Researcher: Which surface of the target does this binder cover? The target is the Fas-associated death domain protein-like protein of Hydra vulgaris.

Target sequence: MNYSIPKEDNIFQNGEFIQKVCEKIGKNWKELGRYLGVDEDDLDTIEEDEKGVVKRANAVIKKWKQKNENPTIEQLCEALRKIPRNDIIQYVEKLADCHLISIGI

Starting binder, an 80-residue minibinder: MLEKIKRLIKRTIKTLKRNIRMTISMIKNRIEKYKKLGKKGGKYLKALRKEIIQDLKNLPRKTKRVFRIAKNQLKKILAQ

The two are predicted to dock like this:
Amino acid sequence: MNYSIPKEDNIFQNGEFIQKVCEKIGKNWKELGRYLGVDEDDLDTIEEDEKGVVKRANAVIKKWKQKNENPTIEQLCEALRKIPRNDIIQYVEKLADCHLISIGI
Amino acid sequence: MLEKIKRLIKRTIKTLKRNIRMTISMIKNRIEKYKKLGKKGGKYLKALRKEIIQDLKNLPRKTKRVFRIAKNQLKKILAQ
């Protein structure tokens, strides 16, 4: 087992959440990647390999999750603040609240 | 029905705690950033104060959102 402390409410495993966030990020996918710590070589590869900003944003988040053992909404929102995209922060926070409250209900 | 209500309450509390933790983290990050600029003085202190006050003001809004979502989920449980 290569898991650290379990995260029972990991919203980053929710594909609908990721898709909705990527749709909002759009053209800012590369800036998001930089503030999440995805290196420039990976960002350049994503730009060449993926067609469209939504798919590119998705690939950025996938790379970030692979590199980060414990991704958090706090980390994502801090990156969004640096772009800045505070509108997306509010959206992400709302989606996260809905997801976390609704689990098993 | 009762088990769903208990779960809803538990998850609502957990979500409130998470939002408070996020607010604390944001404030810590602002203070850390300000400390790195610490030779510059009062102009940045006013900006820091305003940012922290806004973070604290945002917490009631986030709390109301959580309770609104919880209320809607409770209505769904009671309608079953």

Modeller: Mainly a helical face and the C-terminal tail. The target offers acidic Glu74, Glu93 and Asp97 alongside greasy Leu100, Ile101 and Ile105. The binder lays two helices over this surface, the first contributing residues such as Arg11 and Thr15, the second Lys62, Arg65 and Ile69. Every structure and outcome here is predicted, not measured. Each mutant is compared with the parent, the best design so far.

Researcher: What does R11K+R18L do in the first helix?

Modeller: It ranks worse. Binder Arg11 has a salt bridge to target Asp9 and a hydrogen bond to the Leu100 backbone. Lysine loses both and bonds to the Ser102 backbone instead. Binder Leu18 only grazes target Leu100, where arginine rested. Either mutation could be responsible.

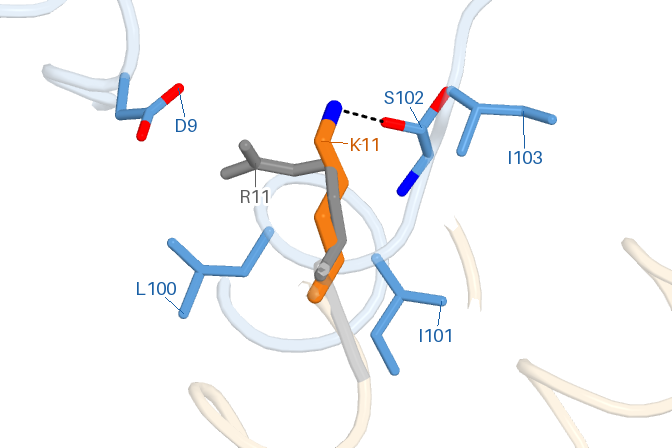
R11K near target Asp9 and Leu100 to Ile103, with the old side chain gray, the new one orange and target residues blue. Only one of the repeated predictions is pictured each time, with dashes for its possible hydrogen bonds; the text follows the consensus of the predictions, so the two can differ.

Researcher: And R65E+I69V in the second helix?

Modeller: Predicted binding is far weaker, and no reliable complex emerges. Binder Arg65 pairs with target Glu93 and Asp97, which would probably repel a glutamate. Valine also shortens binder residue 69, which lies against target Asp97, Cys98 and Ile101.

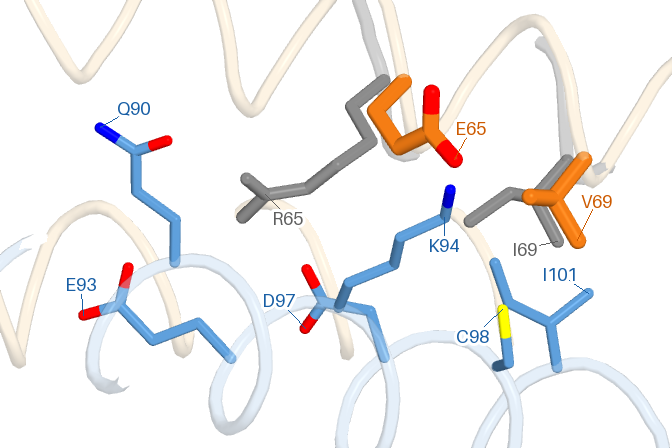
R65E+I69V with target Glu93, Lys94, Asp97, Cys98 and Ile101.

Researcher: How does R7L+R65K fare?

Modeller: It is a much poorer predicted binder, with no dependable placement. Leucine cannot make binder Arg7's side-chain hydrogen bond to the target's Ile103 backbone. Lysine keeps the charge at binder position 65, but may span two acids less well than arginine's broad guanidinium group.

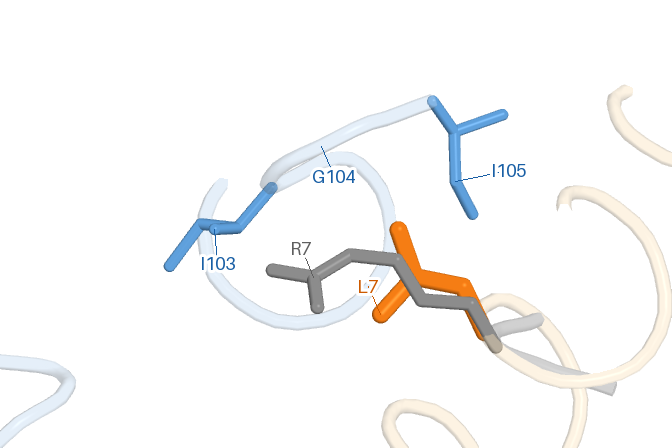
R7L laid onto the parent's pose, with target Ile103, Gly104 and Ile105.

Researcher: What about R65M+V66I?

Modeller: That is computed to be very unfavorable, and the docking is again uncertain. Methionine has length but no charge for target Glu93 and Asp97. Isoleucine also adds bulk where binder Val66 meets target Ile101, so crowding may contribute.

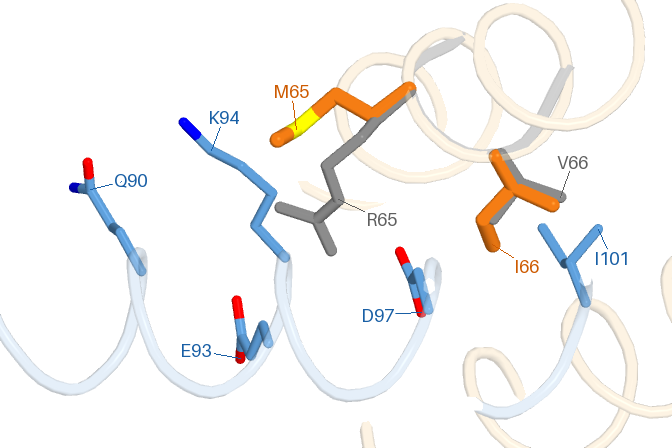
R65M+V66I laid onto the parent's pose, with target Glu93, Lys94, Asp97 and Ile101.

Researcher: What happens with L8V+R11N in the first helix?

Modeller: It ranks better and becomes the parent. Binder Val8 touches target Ile105 as leucine did. Binder Asn11 gives up the salt bridge to target Asp9 and the bond to Leu100, but hydrogen-bonds to the backbone of Ile101 and Ile103. A short amide plausibly suits the exposed backbone where the target's helix ends. Binder Arg61 also gains a salt bridge to target Glu93. Neither mutation can take sole credit.

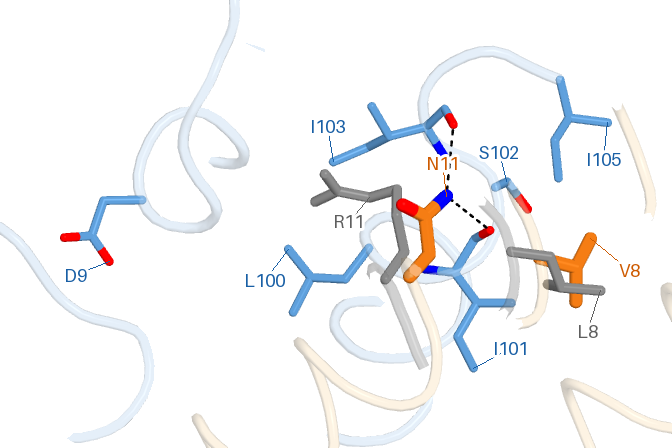
L8V+R11N with target Asp9, Leu100 to Ile103, and Ile105.

Researcher: From there, R7K+N11I?

Modeller: That mutant is far inferior by the score. Binder Ile11 leans on target Leu100 and Ile101, but its side chain cannot make asparagine's hydrogen bonds. Binder Lys7 touches target Gly104 instead of Ile105. The binder moves, and its Arg61 and Arg65 lose their salt bridges to target Glu93.

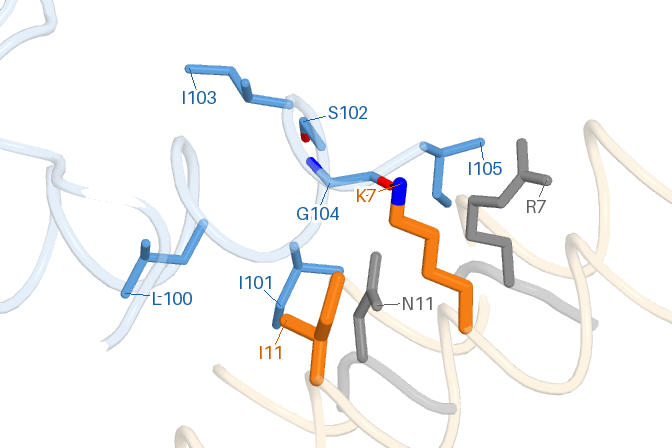
R7K+N11I with target Leu100 through Ile105.

Researcher: And N11V+M26N?

Modeller: Predicted binding is much weaker. Binder Val11 also trades hydrogen bonds for nonpolar contact with target Leu100 and Ile101. Binder Met26 lay against target Glu74, while asparagine just brushes Arg81. The binder settles differently, gaining salt bridges to target Glu74 and Asp97 but releasing Ile105. Both mutants suggest that position 11 needs more than greasy contact.

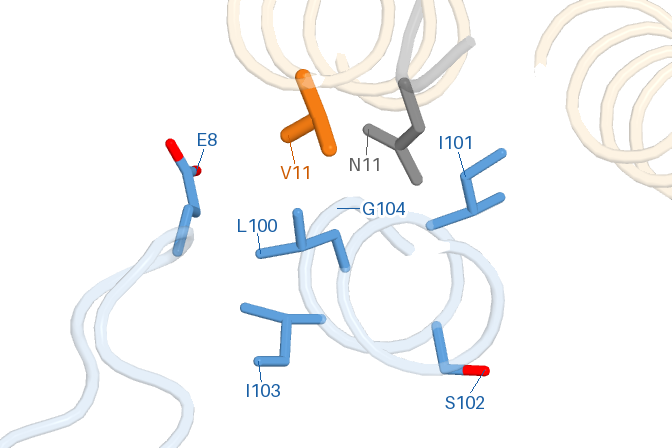
N11V with target Glu8 and Leu100 through Gly104.

Researcher: What comes of R21Y+R65H, one in each helix?

Modeller: It ranks worse. Binder residue 21 has no lasting hold on the target before or after, which points toward position 65. Histidine there still touches target Lys94, but it is shorter and mostly neutral, and the salt bridges to Glu93 and Asp97 disappear.

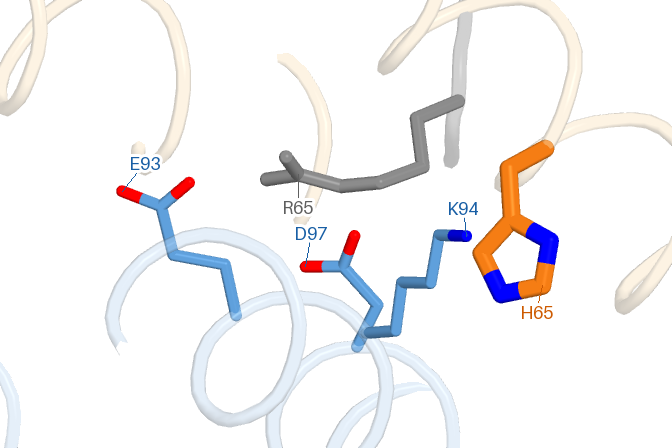
R65H with target Glu93, Lys94 and Asp97.

Researcher: How about I69E+Q73Y in the second helix?

Modeller: The pair is computed to be strongly unfavorable. Binder Glu69 keeps target Cys98 but loses Asp97 and Ile101, and an acid probably sits badly beside an aspartate and a hydrophobic residue. Binder Tyr73 replaces glutamine's hydrogen bond to target Ser102 with packing against Ile101, Ser102 and Ile105. The binder is displaced, and its Arg7 and Val8 let go of target Ile105.

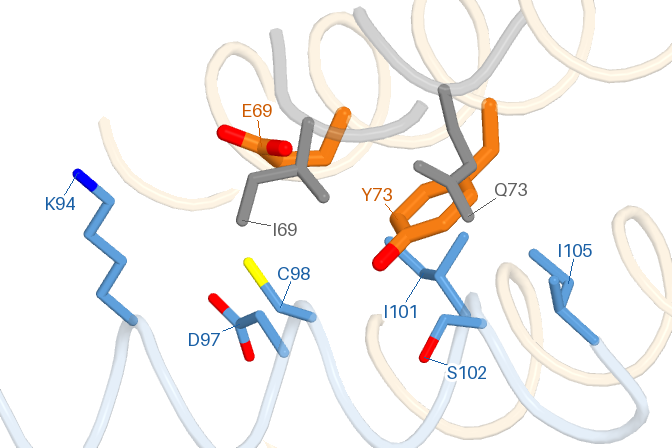
I69E+Q73Y with target Asp97, Cys98, Ile101, Ser102 and Ile105.

Researcher: And R21K+R65L?

Modeller: This is a far poorer predicted binder, without a trustworthy bound arrangement. Binder Arg21 has no stable target partner in the parent, so the likelier cause is leucine at 65, which cannot pair with target Glu93 or Asp97.

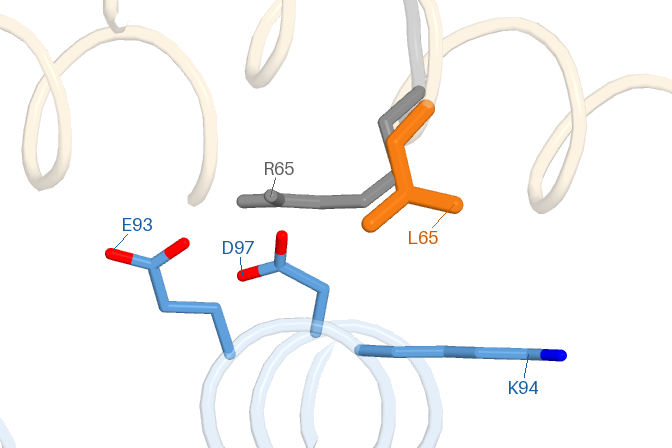
R65L with target Glu93, Lys94 and Asp97.

Researcher: What does K62E+A70L do in the second helix?

Modeller: It ranks far worse, and the binder finds no convincing position. Binder Lys62 forms a salt bridge with target Glu93, so reversing its charge likely turns attraction into repulsion. Binder Ala70 only skims target Ile101, and whether leucine fits there is unresolved.

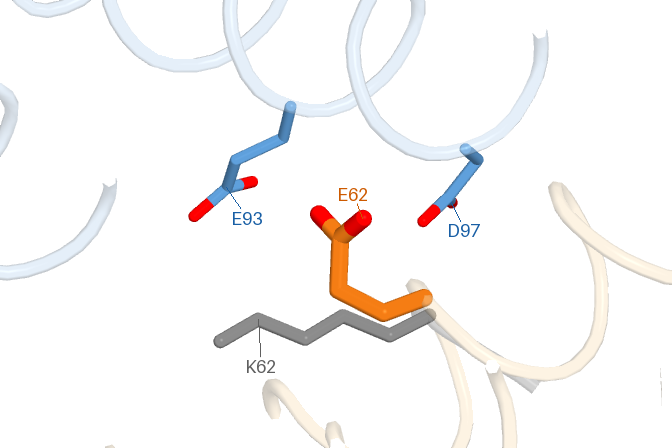
K62E laid onto the parent's pose, with target Glu93 and Asp97.

Researcher: What about T15V+K33E in the first helix?

Modeller: Predicted binding is stronger, so both mutations join the parent. Binder Val15 keeps threonine's contacts with target Asp97 and Leu100, and swapping a hydroxyl for a methyl may suit the leucine. Binder Lys33 had no regular partner, whereas Glu33 forms a salt bridge with target Arg81, despite the nearby negative charge of Glu78. Binder Asn11 adds a hydrogen bond to the target's Leu100 backbone, and binder Arg18 pairs with target Asp97, though Arg61 loses its bridge. The two mutations' shares cannot be separated.

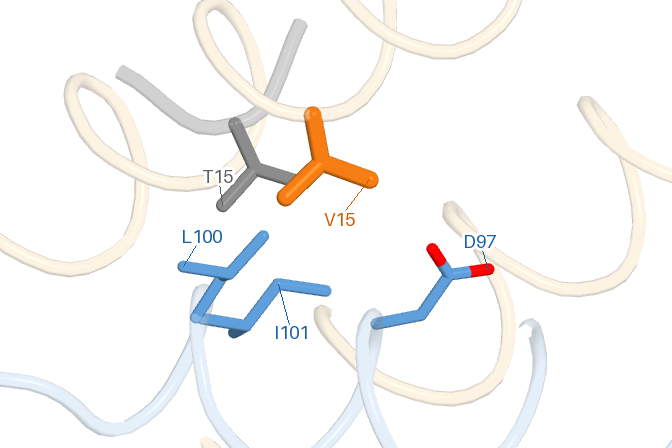
T15V with target Asp97, Leu100 and Ile101.

Researcher: And V15I+E33R at those same positions?

Modeller: By the score it is greatly inferior. Binder Arg33 loses the bridge to target Arg81 and finds no replacement. The larger Ile15 touches target Leu100 and Ile101 but leaves Asp97, and binder Arg18 loses its bridge to that aspartate. Extra bulk, reversed charge or both could be to blame.

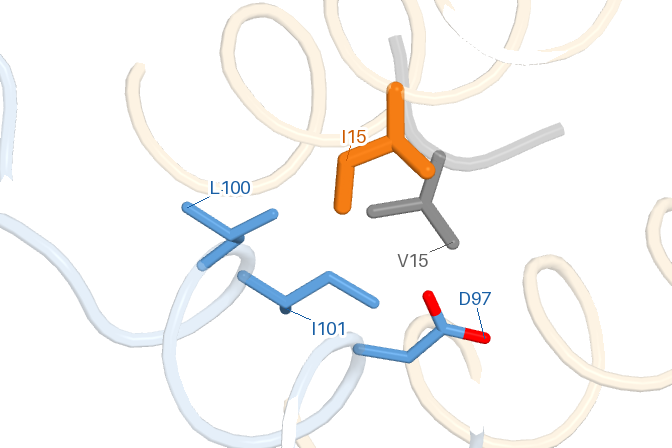
V15I with target Asp97, Leu100 and Ile101.

Researcher: What of V15E+E33K?

Modeller: It is computed to be highly unfavorable, with no credible docking. Binder Glu15 would put a negative charge against target Asp97 and Leu100, and lysine cannot pair with target Arg81. Earlier parents docked with Lys33, so Glu15 is the stronger suspect.

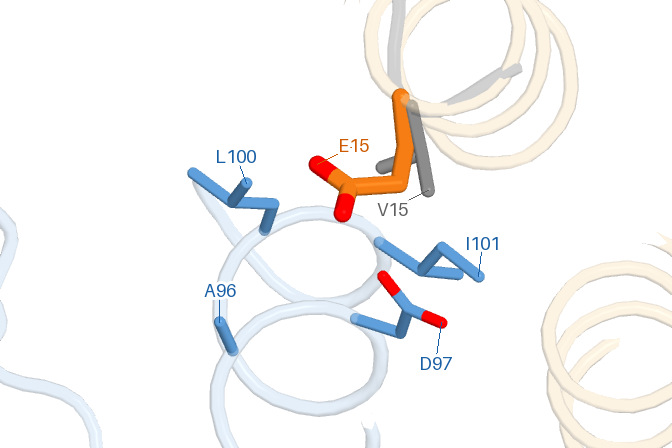
V15E laid onto the parent's pose, with target Ala96, Asp97, Leu100 and Ile101.

Researcher: How does N11L+R18Y come out?

Modeller: It is a much poorer predicted binder, and its placement is unresolved. Leucine cannot supply binder Asn11's hydrogen bonds to the backbone of target Leu100, Ile101 and Ile103. Tyrosine cannot replace binder Arg18's salt bridge to target Asp97. Both losses plausibly matter.

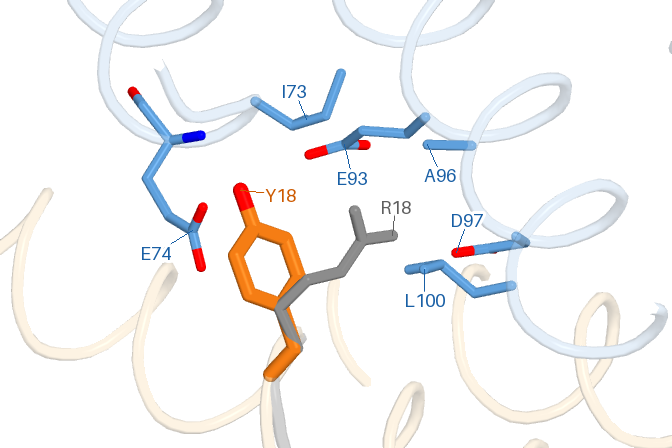
R18Y laid onto the parent's pose, with target Glu74, Asp97 and Leu100.

Researcher: And R18Q+R61K, one in each helix?

Modeller: Predicted binding is far weaker. Binder Arg18 lies along target Glu74 and Leu100 and pairs with Asp97, while the shorter, neutral glutamine scarcely reaches Leu100. Binder residue 61 loses only a glancing contact with target Gln90, so position 18 probably accounts for more of the drop.

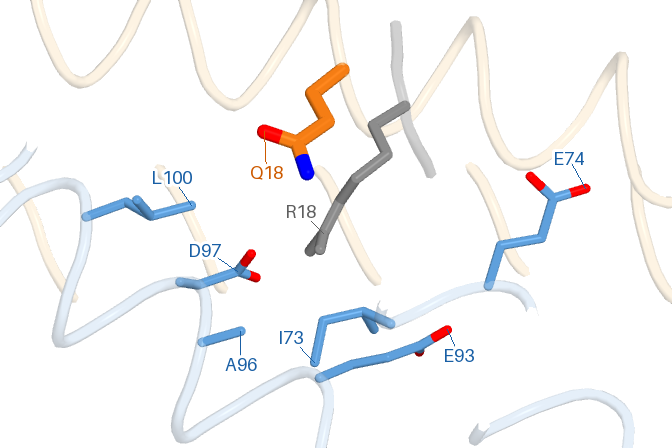
R18Q with target Glu74, Asp97 and Leu100.

Researcher: What happens with R49P+I69H in the second helix?

Modeller: It ranks better, and both mutations are kept. Binder His69 holds target Cys98 and Ile101 but drops isoleucine's contacts with Tyr3 and Asp97. Binder residue 49 stays clear of the target either way, though proline could alter its helix. Elsewhere, binder Arg18 gains a hydrogen bond to the target's Ala96 backbone and binder Asn19 one to target Asp97. A subtle reseating may help, but the contacts at the mutated positions do not explain the gain.

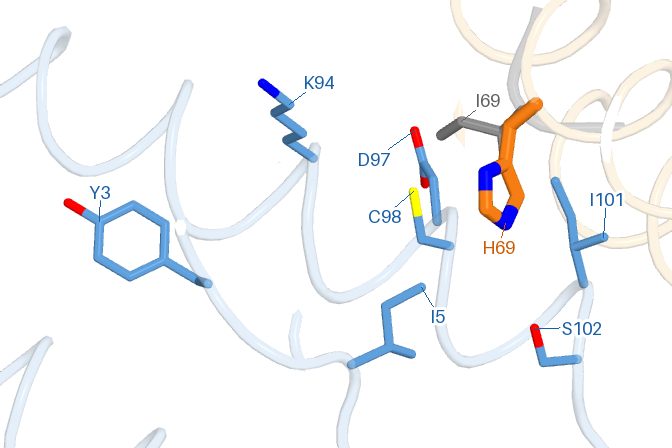
I69H with target Tyr3, Asp97, Cys98 and Ile101.

Researcher: Which design is best overall?

Modeller: That last mutant, which carries L8V+R11N+T15V+K33E+R49P+I69H. It ranks far better than the start, and its interface is predicted with confidence.

Final binder: MLEKIKRVIKNTIKVLKRNIRMTISMIKNRIEEYKKLGKKGGKYLKALPKEIIQDLKNLPRKTKRVFRHAKNQLKKILAQ

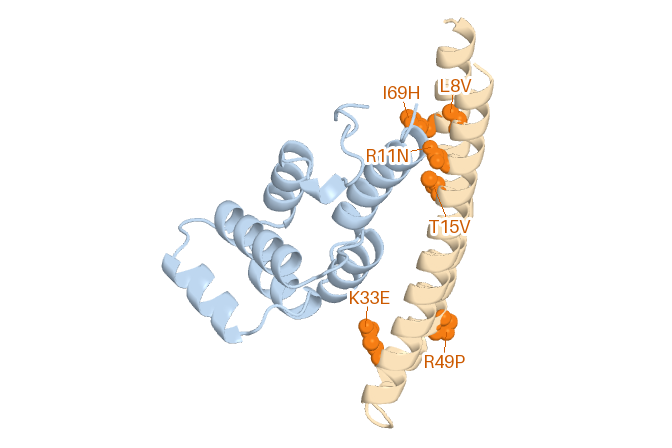
The whole final complex, with the target pale blue, the binder pale orange and side chains that differ from the start as orange spheres.

Researcher: So what does this target want from a binder?

Modeller: The predictions favor positive side chains around its acids: binder Arg18 and Arg65 at target Asp97, Lys62 at Glu93, and Arg21 at Glu74. Every mutant replacing Arg18 or Arg65 ranks worse, although each carries a second mutation. Toward target Arg81 the preference appears to reverse, favoring glutamate at binder position 33.

At the end of the target's helix, they favor a short hydrogen-bonding side chain, binder Asn11, for the backbone of Leu100, Ile101 and Ile103. Modest side chains cover the nonpolar spots: binder Val8 at target Ile105, Val15 at Leu100, and His69 at Cys98 and Ile101. Binder Met22 and Met26 lie over target Cys77.

With the caution that the mutations all come in pairs, the predictions argue against hydrophobic residues at binder position 11, extra bulk at 15, and acids at 15, 62, 65 or 69, where they would face the target's own acids.